# Side-chain replacements in an antibody Fv against a STAS/SEC14 domain protein

The target was a STAS/SEC14 domain-containing protein from Flavobacteriaceae.

Target sequence: MGMFKYYNQPHAEIFIFDDFLIKQVKEGQLISYEETEKLKELLDKHFKNKKVAYIANRVHSFSINPMVYKEAEKIPNLIAVAIIPGSESMRANAEFEKKFYSKPYGIFDSLTDAVKWVKGILDKENSNNK

Starting Fv, numbered sequentially along each chain: VH: QVQLQESGPGLVKPSETLSLTCTVSGFSISNSQLHWVRQAPGKGLEWLGVIASGGQTAYNTPFTSRLTISVDTSKNQFSLKLSSVTAADTAVYYCARLNPYFSYHWGQGTLVTVSS VL: EIVLTQSPDFQSVTPKEKVTITCRASQSIKILLHWYQQKPDQSPKLLIKHASELQSGIPSRFSGSGSGTDFTLTINSLEAEDAATYYCQQSYSSRWTFGQGTKLEIK

The predicted pose of the binder on its target:
């Protein structure tokens, strides 16, 4: 069963779907380990024992400490990360960040393409869990 | 070889603006953050704020109304402006960097005295 | 705000003794705790990062341990040049905080 839920945190808006979430970081934010722990709490709340993909819709300018991806790859049920950069500089940042994450990581021009890609990965993961 | 060097006037009059520059050499400041930290004579280290190379900032709460931190990526320079200074702002001011690969670099520090 | 509380504030020590300095965080900071040494008129010098990772060029008599909220810096067999002030610092948040410092003097 699919469920939509919305969170408006001080640093980001988060949209929860059945097997993926979309995160939109707010303008001017600095993202480090503290903010990553808040995401882990939501993953534990809504996706316990369930495969999930993370979609970053980057509509605003912010900075991220790329070492947080080393913590994210330790989350067993987080199987893929998709980034939608809103500008060429955001694309360059996403390409640099990719170096820190060893699981599937994709960069897309649109939310539609990102959702299609994560759904494909999730469908494969779920069919392998018979 | 990475080096950070603070520069600016060593003496500032009360009520005026303290202005400092941190010049970075030996690395690109892309994907970097620079922190400003100060230390009053005989006191501990006090974090003032941080700026990422893209211009995003955070300031220590007591300083939010007086502090501006900026970056000029074309000059590999970071700047600090602290307005309305008093004698309590007399300190050694450091710029310090933590890069994403866990390299920590500190400037030598520069003493700023606030005095009539 | 993440508060770091060091103990002790001051200690007068004899060379060759083992010295232990503690740092307690007001919330879990995982292992994102770093130790600095500062001598008079010098900038802080990083000794240990991520609770236990000894930095290049730092003598092996320095070690760090801990995670979560409780962290320890140990100097195993103090040398005279170790007289300094020691600070812990967290980078769990982009908003850094420092402990109040621990001053070590040689007896």

All structures and binding effects described here were computed, not measured.

## 1. Heavy-chain 100 and light-chain 93

With isoleucine in place of heavy-chain Pro100 and threonine in place of light-chain Ser93, the first candidate scored far below the starting Fv. The proline, in CDR-H3, had rested against target Phe96, and the serine, in CDR-L3, had hydrogen-bonded to target Glu34. The candidate could not be placed reliably, so its contacts offered no explanation. The starting Fv remained the working design.

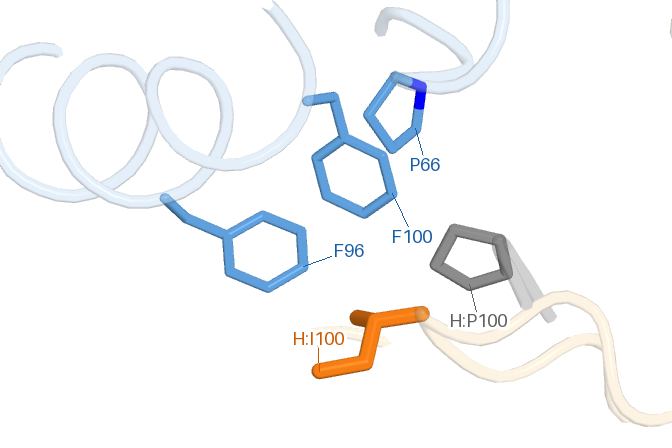
Isoleucine (orange) in place of heavy-chain Pro100 (gray), with target Pro66, Phe96 and Phe100 in blue. Each close-up shows one of several predicted models, with close polar atoms joined by dashes; the text follows the consensus of the predictions, so the two can differ.

## 2. Heavy-chain 56 and light-chain 32

Threonine in place of heavy-chain Gln56 and phenylalanine in place of light-chain Leu32 decreased predicted affinity. The CDR-H2 glutamine had lain against target Gly28, Leu30, Phe62 and Ser63 and hydrogen-bonded to Ser61. The shorter threonine made only a hydrogen bond to the Gly28 backbone. In CDR-L1, phenylalanine kept leucine's contact with target Tyr33 and added Met67.

The Fv also shifted, bringing heavy-chain Gln33, Val50 and Ala52 onto target Leu30 while parting heavy-chain Asn31 from target Phe96 and light-chain Tyr92 from target Glu37. The new packing apparently did not repay these losses, and the pair was dropped.

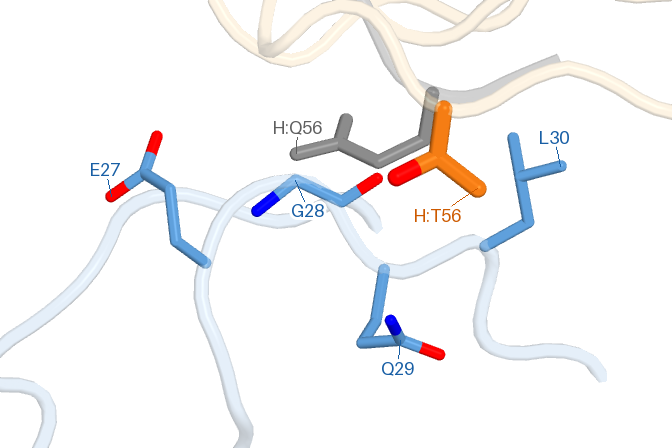
Threonine in place of heavy-chain Gln56 near target Gly28 and Leu30, with the old binder overlaid on the new pose.

## 3. Heavy-chain 29 and 33

Leucine in place of heavy-chain Ile29 and alanine in place of heavy-chain Gln33 brought a large predicted loss. Within CDR-H1, Ile29 had made no consistent target contact, and Gln33 had only grazed target Leu30 and Ser63. Such slight contacts did not explain why the predicted pose became unreliable, though either residue may have supported the loop's shape.

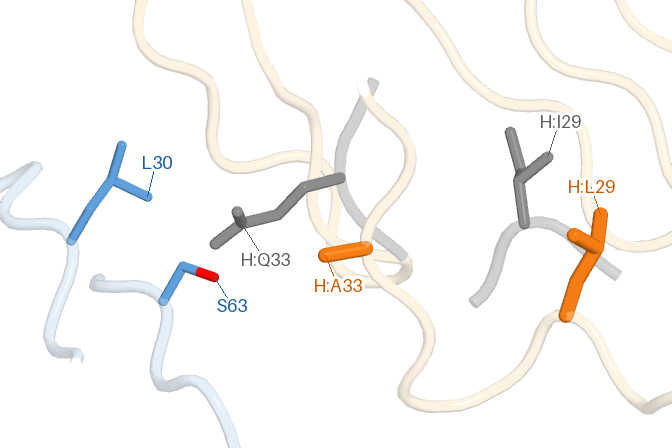
Alanine in place of heavy-chain Gln33 and leucine in place of heavy-chain Ile29, with target Leu30 and Ser63.

## 4. Heavy-chain 56 and light-chain 93

A candidate with leucine in place of heavy-chain Gln56 and aspartate in place of light-chain Ser93 was predicted to bind much more weakly. No dependable complex emerged, but chemistry suggested two causes. Leucine's side chain could not reproduce the hydrogen bond to target Ser61, and aspartate would have put a negative charge beside target Glu34, the serine's former partner.

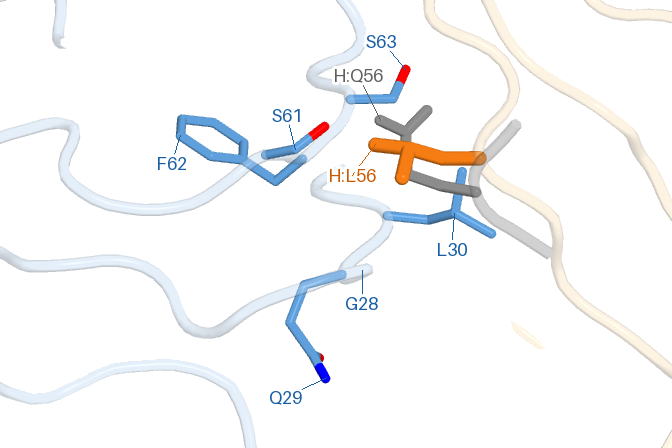
Leucine in place of heavy-chain Gln56, overlaid on the earlier pose beside target Leu30, Ser61 and Phe62.

## 5. Heavy-chain 58 and light-chain 93

Isoleucine in place of heavy-chain Ala58, paired with arginine in place of light-chain Ser93, scored far below the working design. Isoleucine might have enlarged alanine's marginal contact with target Leu30, and arginine might have paired with target Glu34, yet the model found no convincing pose. One or both sites may have lacked room for so much added bulk.

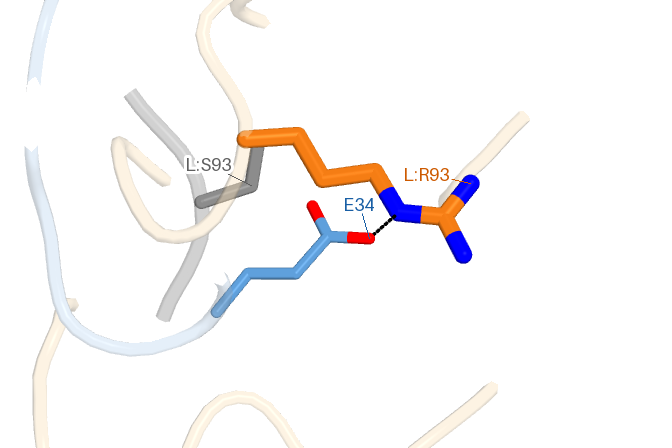
Arginine in place of light-chain Ser93, with target Glu34.

## 6. Heavy-chain 52, light-chain 30 and 92

This candidate carried glutamine in place of heavy-chain Ala52, histidine in place of light-chain Lys30 and arginine in place of light-chain Tyr92. Predicted affinity decreased sharply. The alanine had only brushed target Leu30 and Ser63, but the lysine had formed a salt bridge with target Glu37, and the tyrosine had covered target Tyr33, Glu34 and Glu37. The new pose was uncertain, although a mostly neutral histidine would probably have weakened the charge pairing.

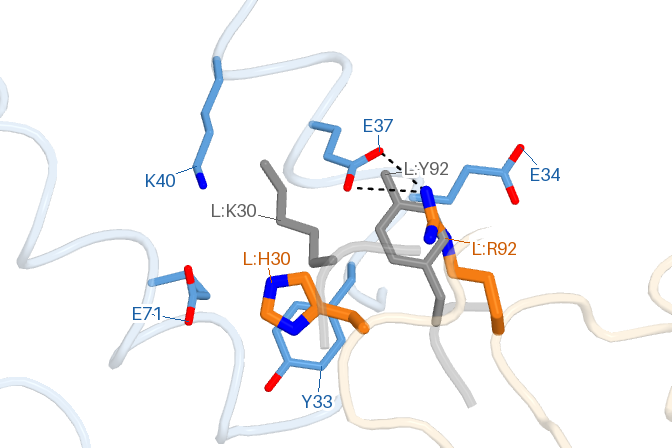
Arginine in place of light-chain Tyr92 and histidine in place of light-chain Lys30, with target Tyr33, Glu34 and Glu37.

## 7. Heavy-chain 31 and 56

Methionine in place of heavy-chain Asn31 and lysine in place of heavy-chain Gln56 gave a large predicted loss, with no trustworthy pose. The asparagine had leaned on target Phe96, and the glutamine had bonded to target Ser61. Lysine's charge may have been poorly accommodated where a neutral amide had fitted, but its effect could not be separated from methionine's.

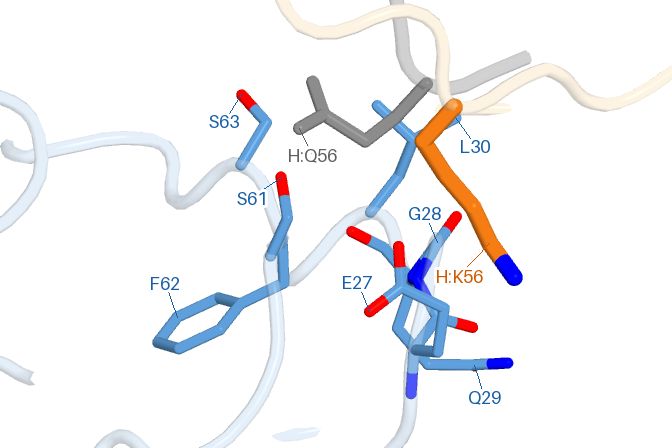
Lysine in place of heavy-chain Gln56, overlaid on the earlier pose beside target Gly28, Leu30 and Ser61.

## 8. Heavy-chain 57, light-chain 27 and 92

With leucine in place of each of heavy-chain Thr57, light-chain Gln27 and light-chain Tyr92, the Fv was predicted to bind far more weakly. Its position on the target was unresolved. The threonine had only skimmed target Gly28 and Leu30, and the glutamine target Glu34. Suspicion therefore fell on removing the tyrosine, whose broad ring leucine could hardly imitate against target Tyr33, Glu34 and Glu37.

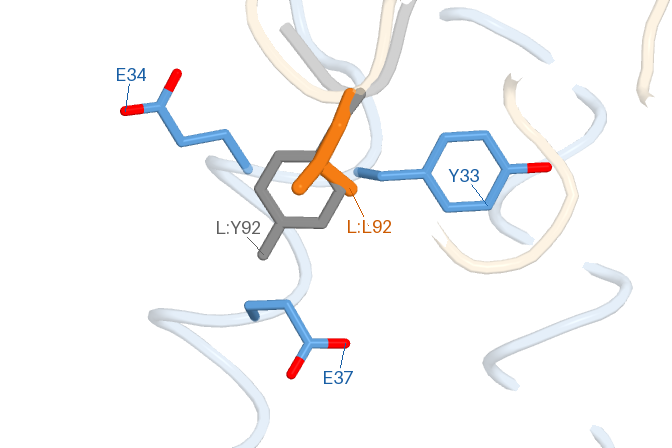
Leucine in place of light-chain Tyr92, with target Tyr33, Glu34 and Glu37.

## 9. Light-chain 30 and 92

Asparagine in place of light-chain Lys30 and arginine in place of light-chain Tyr92 scored far below the working design, which was still the starting Fv. Both original residues had contacted target Glu37, and no reliable new contacts could be read. Moving the positive charge from CDR-L1 to CDR-L3 seemingly could not substitute for the lysine's salt bridge and the tyrosine's packing.

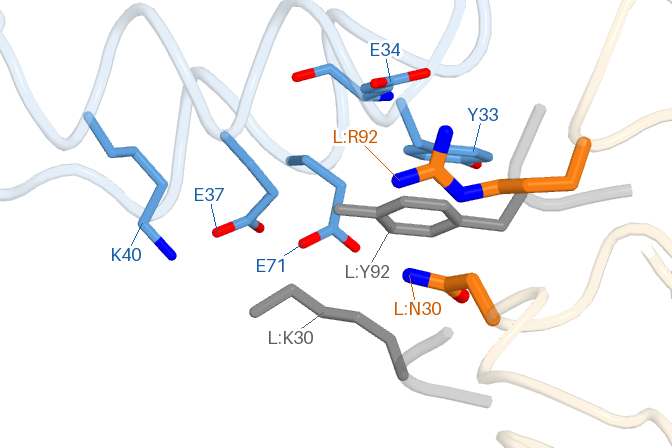
Arginine in place of light-chain Tyr92 and asparagine in place of light-chain Lys30, with target Tyr33, Glu34 and Glu37.

## 10. Heavy-chain 100 and 102

Phenylalanine in place of heavy-chain Pro100 and glutamine in place of heavy-chain Phe102 increased predicted affinity. The new ring kept proline's contact with target Phe96 and also reached Pro66. Glutamine preserved the packing against target Met67 while adding a hydrogen bond to Asn65, which a phenylalanine side chain could not offer. Either CDR-H3 replacement might have supplied the gain, and both entered the working design.

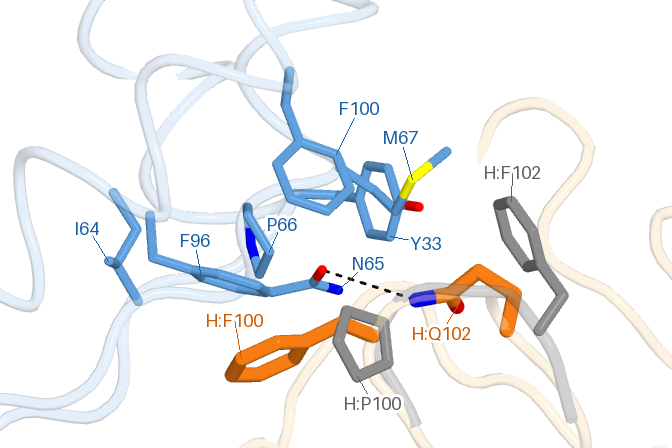
Phenylalanine in place of heavy-chain Pro100 and glutamine in place of heavy-chain Phe102, with target Asn65, Pro66, Met67 and Phe96.

## 11. Heavy-chain 50 and 58, light-chain 92

Aspartate in place of heavy-chain Val50, leucine in place of heavy-chain Ala58 and histidine in place of light-chain Tyr92 produced a large predicted loss and no credible pose. The valine and alanine had bordered target Leu30, a hydrophobic neighbor likely to suit aspartate poorly. Histidine may also have covered less of the target helix bearing Tyr33, Glu34 and Glu37.

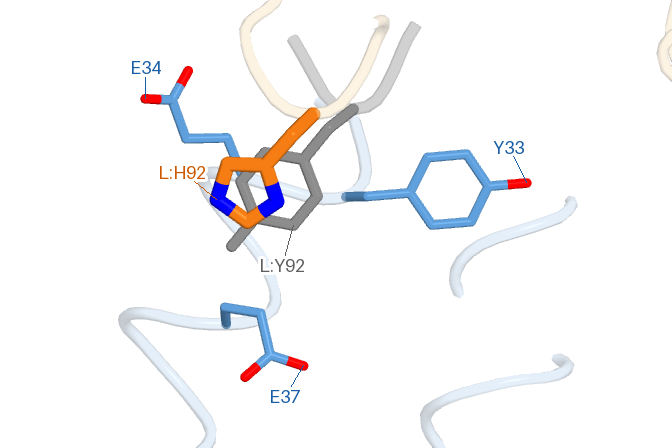
Histidine in place of light-chain Tyr92, overlaid on the earlier pose beside target Tyr33, Glu34 and Glu37.

## 12. Heavy-chain 56 and light-chain 30

With asparagine in place of heavy-chain Gln56 and arginine in place of light-chain Lys30, the candidate scored below the working design. Asparagine, one methylene shorter, still met target Gly28 and Phe62, but lost Leu30 and hydrogen-bonded to Ser63 instead of Ser61. Arginine retained the salt bridges that lysine by now made with target Glu37 and Glu71, exchanging one nearby like charge, target Lys40, for Lys74.

Elsewhere, heavy-chain Ser53 gained a backbone hydrogen bond to target Ser63, while heavy-chain Gln102 lost its bond to target Asn65. That loss and asparagine's shorter reach were plausible causes.

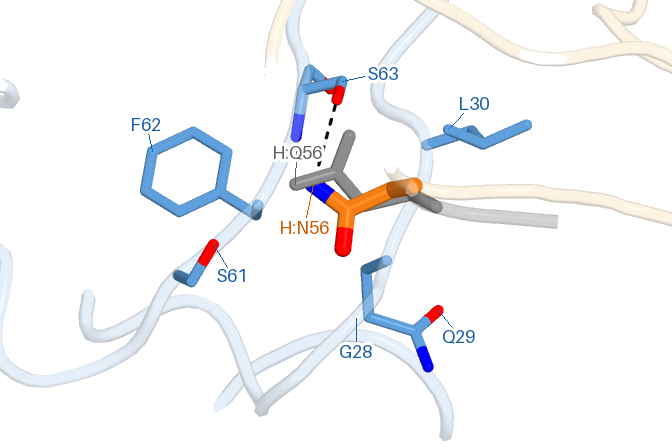
Asparagine in place of heavy-chain Gln56, with target Gly28, Leu30, Ser61, Phe62 and Ser63.

## 13. Heavy-chain 102 and light-chain 93

Phenylalanine in place of heavy-chain Gln102 and threonine in place of light-chain Ser93 decreased predicted affinity greatly. The restored ring lay against target Tyr33 and Met67 but gave up the hydrogen bond to Asn65. Threonine touched target Glu34 without serine's hydrogen bond. Trading both polar interactions for packing appeared costly in this combination, and the working design stayed unchanged.

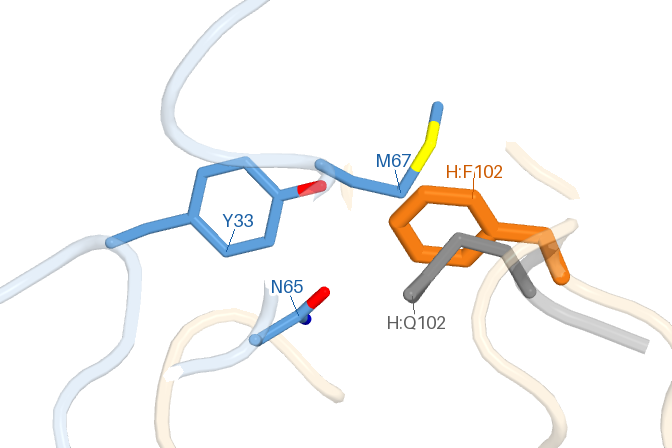
Phenylalanine in place of heavy-chain Gln102, with target Tyr33, Asn65 and Met67.

## 14. Heavy-chain 57, light-chain 32 and 93

A candidate with leucine in place of heavy-chain Thr57, phenylalanine in place of light-chain Leu32 and threonine in place of light-chain Ser93 was predicted to bind more tightly. The new leucine stayed at the fringe, near target Gly28 and Leu30. Phenylalanine kept target Tyr33 and extended to Glu71, perhaps filling spare space, while threonine again traded a hydrogen bond for packing against target Glu34.

All three were carried forward. Each had appeared in a losing candidate, a reminder that a combination's outcome need not apply to its parts. Threonine's presence here also made heavy-chain Phe102 the likelier liability in the previous candidate.

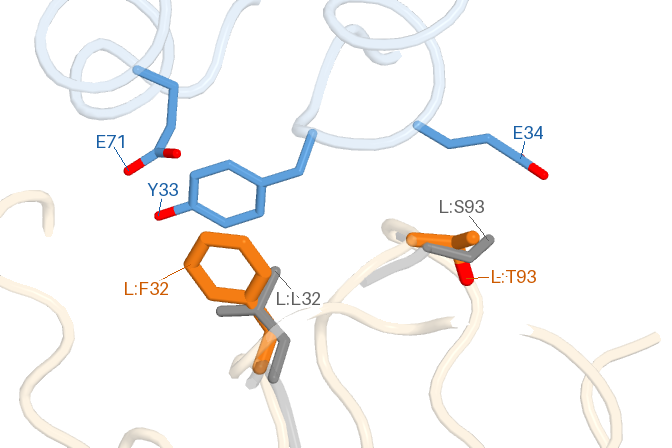
Phenylalanine in place of light-chain Leu32 and threonine in place of light-chain Ser93, with target Tyr33, Glu34 and Glu71.

## 15. Heavy-chain 56 and 102

Asparagine in place of heavy-chain Gln56 and tyrosine in place of heavy-chain Gln102 scored far below the new working design. In that design, Gln56 had kept all its contacts, whereas Gln102 only grazed target Tyr33, Asn65 and Met67. Shortening one side chain and enlarging the other may have spoiled the fit, but the pose was too uncertain to tell.

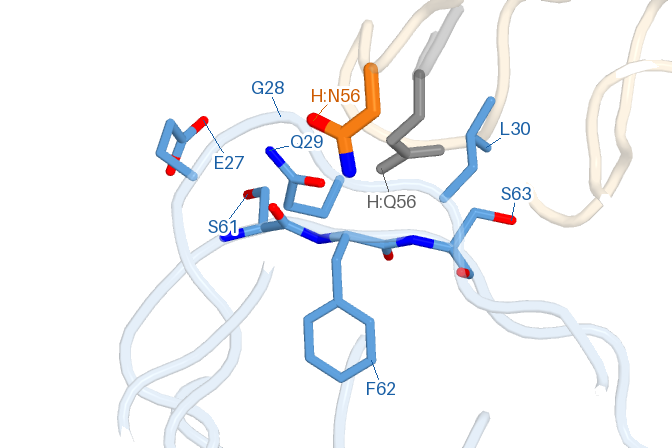
Asparagine in place of heavy-chain Gln56, with target Gly28, Leu30, Ser61 and Phe62.

## 16. Heavy-chain 100 and light-chain 91

Proline in place of heavy-chain Phe100 and glycine in place of light-chain Ser91 yielded a predicted gain, and both were kept. The restored proline held target Pro66 and Phe96 but lost the contact with target Phe100. Glycine, like serine, scarcely reached target Ser32 and Tyr33. These contacts did not explain the gain, although proline's rigidity or glycine's backbone freedom might have helped the loops settle.

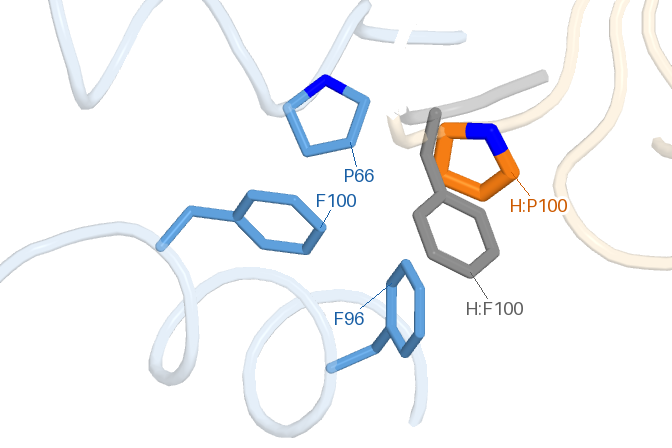
Proline in place of heavy-chain Phe100, with target Pro66, Phe96 and Phe100.

## 17. Heavy-chain 57 and 101, light-chain 92

With phenylalanine in place of heavy-chain Leu57, isoleucine in place of heavy-chain Tyr101 and arginine in place of light-chain Tyr92, predicted affinity decreased steeply. Phenylalanine remained peripheral, and isoleucine lost the aromatic contact with target Phe100. Arginine kept the backbone hydrogen bonds to target Tyr33 and Glu34 and gained a salt bridge with Glu37, but no longer packed against Tyr33.

Heavy-chain Gln33 gained a hydrogen bond to target Ser63. However, heavy-chain Gln102 and light-chain Gln27 lost theirs to target Asn65 and Glu34, respectively, and light-chain Lys30 lost its salt bridge with target Glu71. The aromatic and polar losses together probably outweighed the additions.

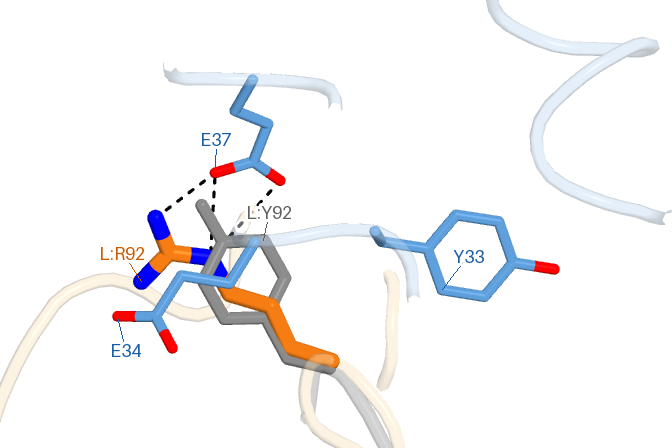
Arginine in place of light-chain Tyr92, with target Tyr33, Glu34 and Glu37.

## The resulting design

Candidate 16 was the best overall, scoring far above the starting Fv with a confidently predicted interface. It differed from the start by heavy-chain Leu57 and Gln102 and light-chain Phe32, Gly91 and Thr93.

Final sequence: VH: QVQLQESGPGLVKPSETLSLTCTVSGFSISNSQLHWVRQAPGKGLEWLGVIASGGQLAYNTPFTSRLTISVDTSKNQFSLKLSSVTAADTAVYYCARLNPYQSYHWGQGTLVTVSS VL: EIVLTQSPDFQSVTPKEKVTITCRASQSIKIFLHWYQQKPDQSPKLLIKHASELQSGIPSRFSGSGSGTDFTLTINSLEAEDAATYYCQQGYTSRWTFGQGTKLEIK

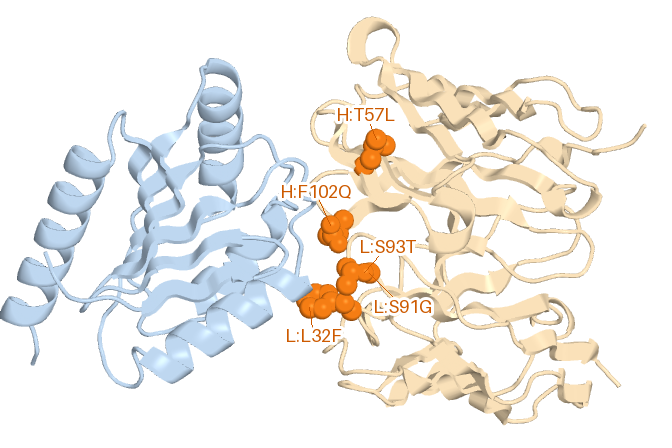
The final complex, with the target pale blue, the binder pale orange and side chains that differ from the start as orange spheres.

## What the predictions favored

On the light chain, the predictions favored aromatic Tyr92 and Phe32 around target Tyr33, and positively charged Lys30 against target Glu37 and Glu71. Small serine or threonine at light-chain 93 suited target Glu34, which also bonded to light-chain Gln27. Light-chain Ser94 met target Leu30.

On the heavy chain, they favored the long, neutral amide of Gln56, spanning target Gly28, Leu30 and Ser61 through Ser63, and another glutamine at 102 for target Asn65 and Met67. Heavy-chain Asn31, Pro100 and Tyr101 covered the hydrophobic target patch of Pro66, Phe96 and Phe100, with either proline or phenylalanine workable at heavy-chain 100.

No replacement was tested alone, so these preferences remained inferences. The predictions argued most consistently against replacing heavy-chain Gln56 or light-chain Tyr92. They also disfavored combinations that removed the charge at light-chain 30, added one at light-chain 93 or beside target Leu30, or returned an aromatic ring to heavy-chain 102.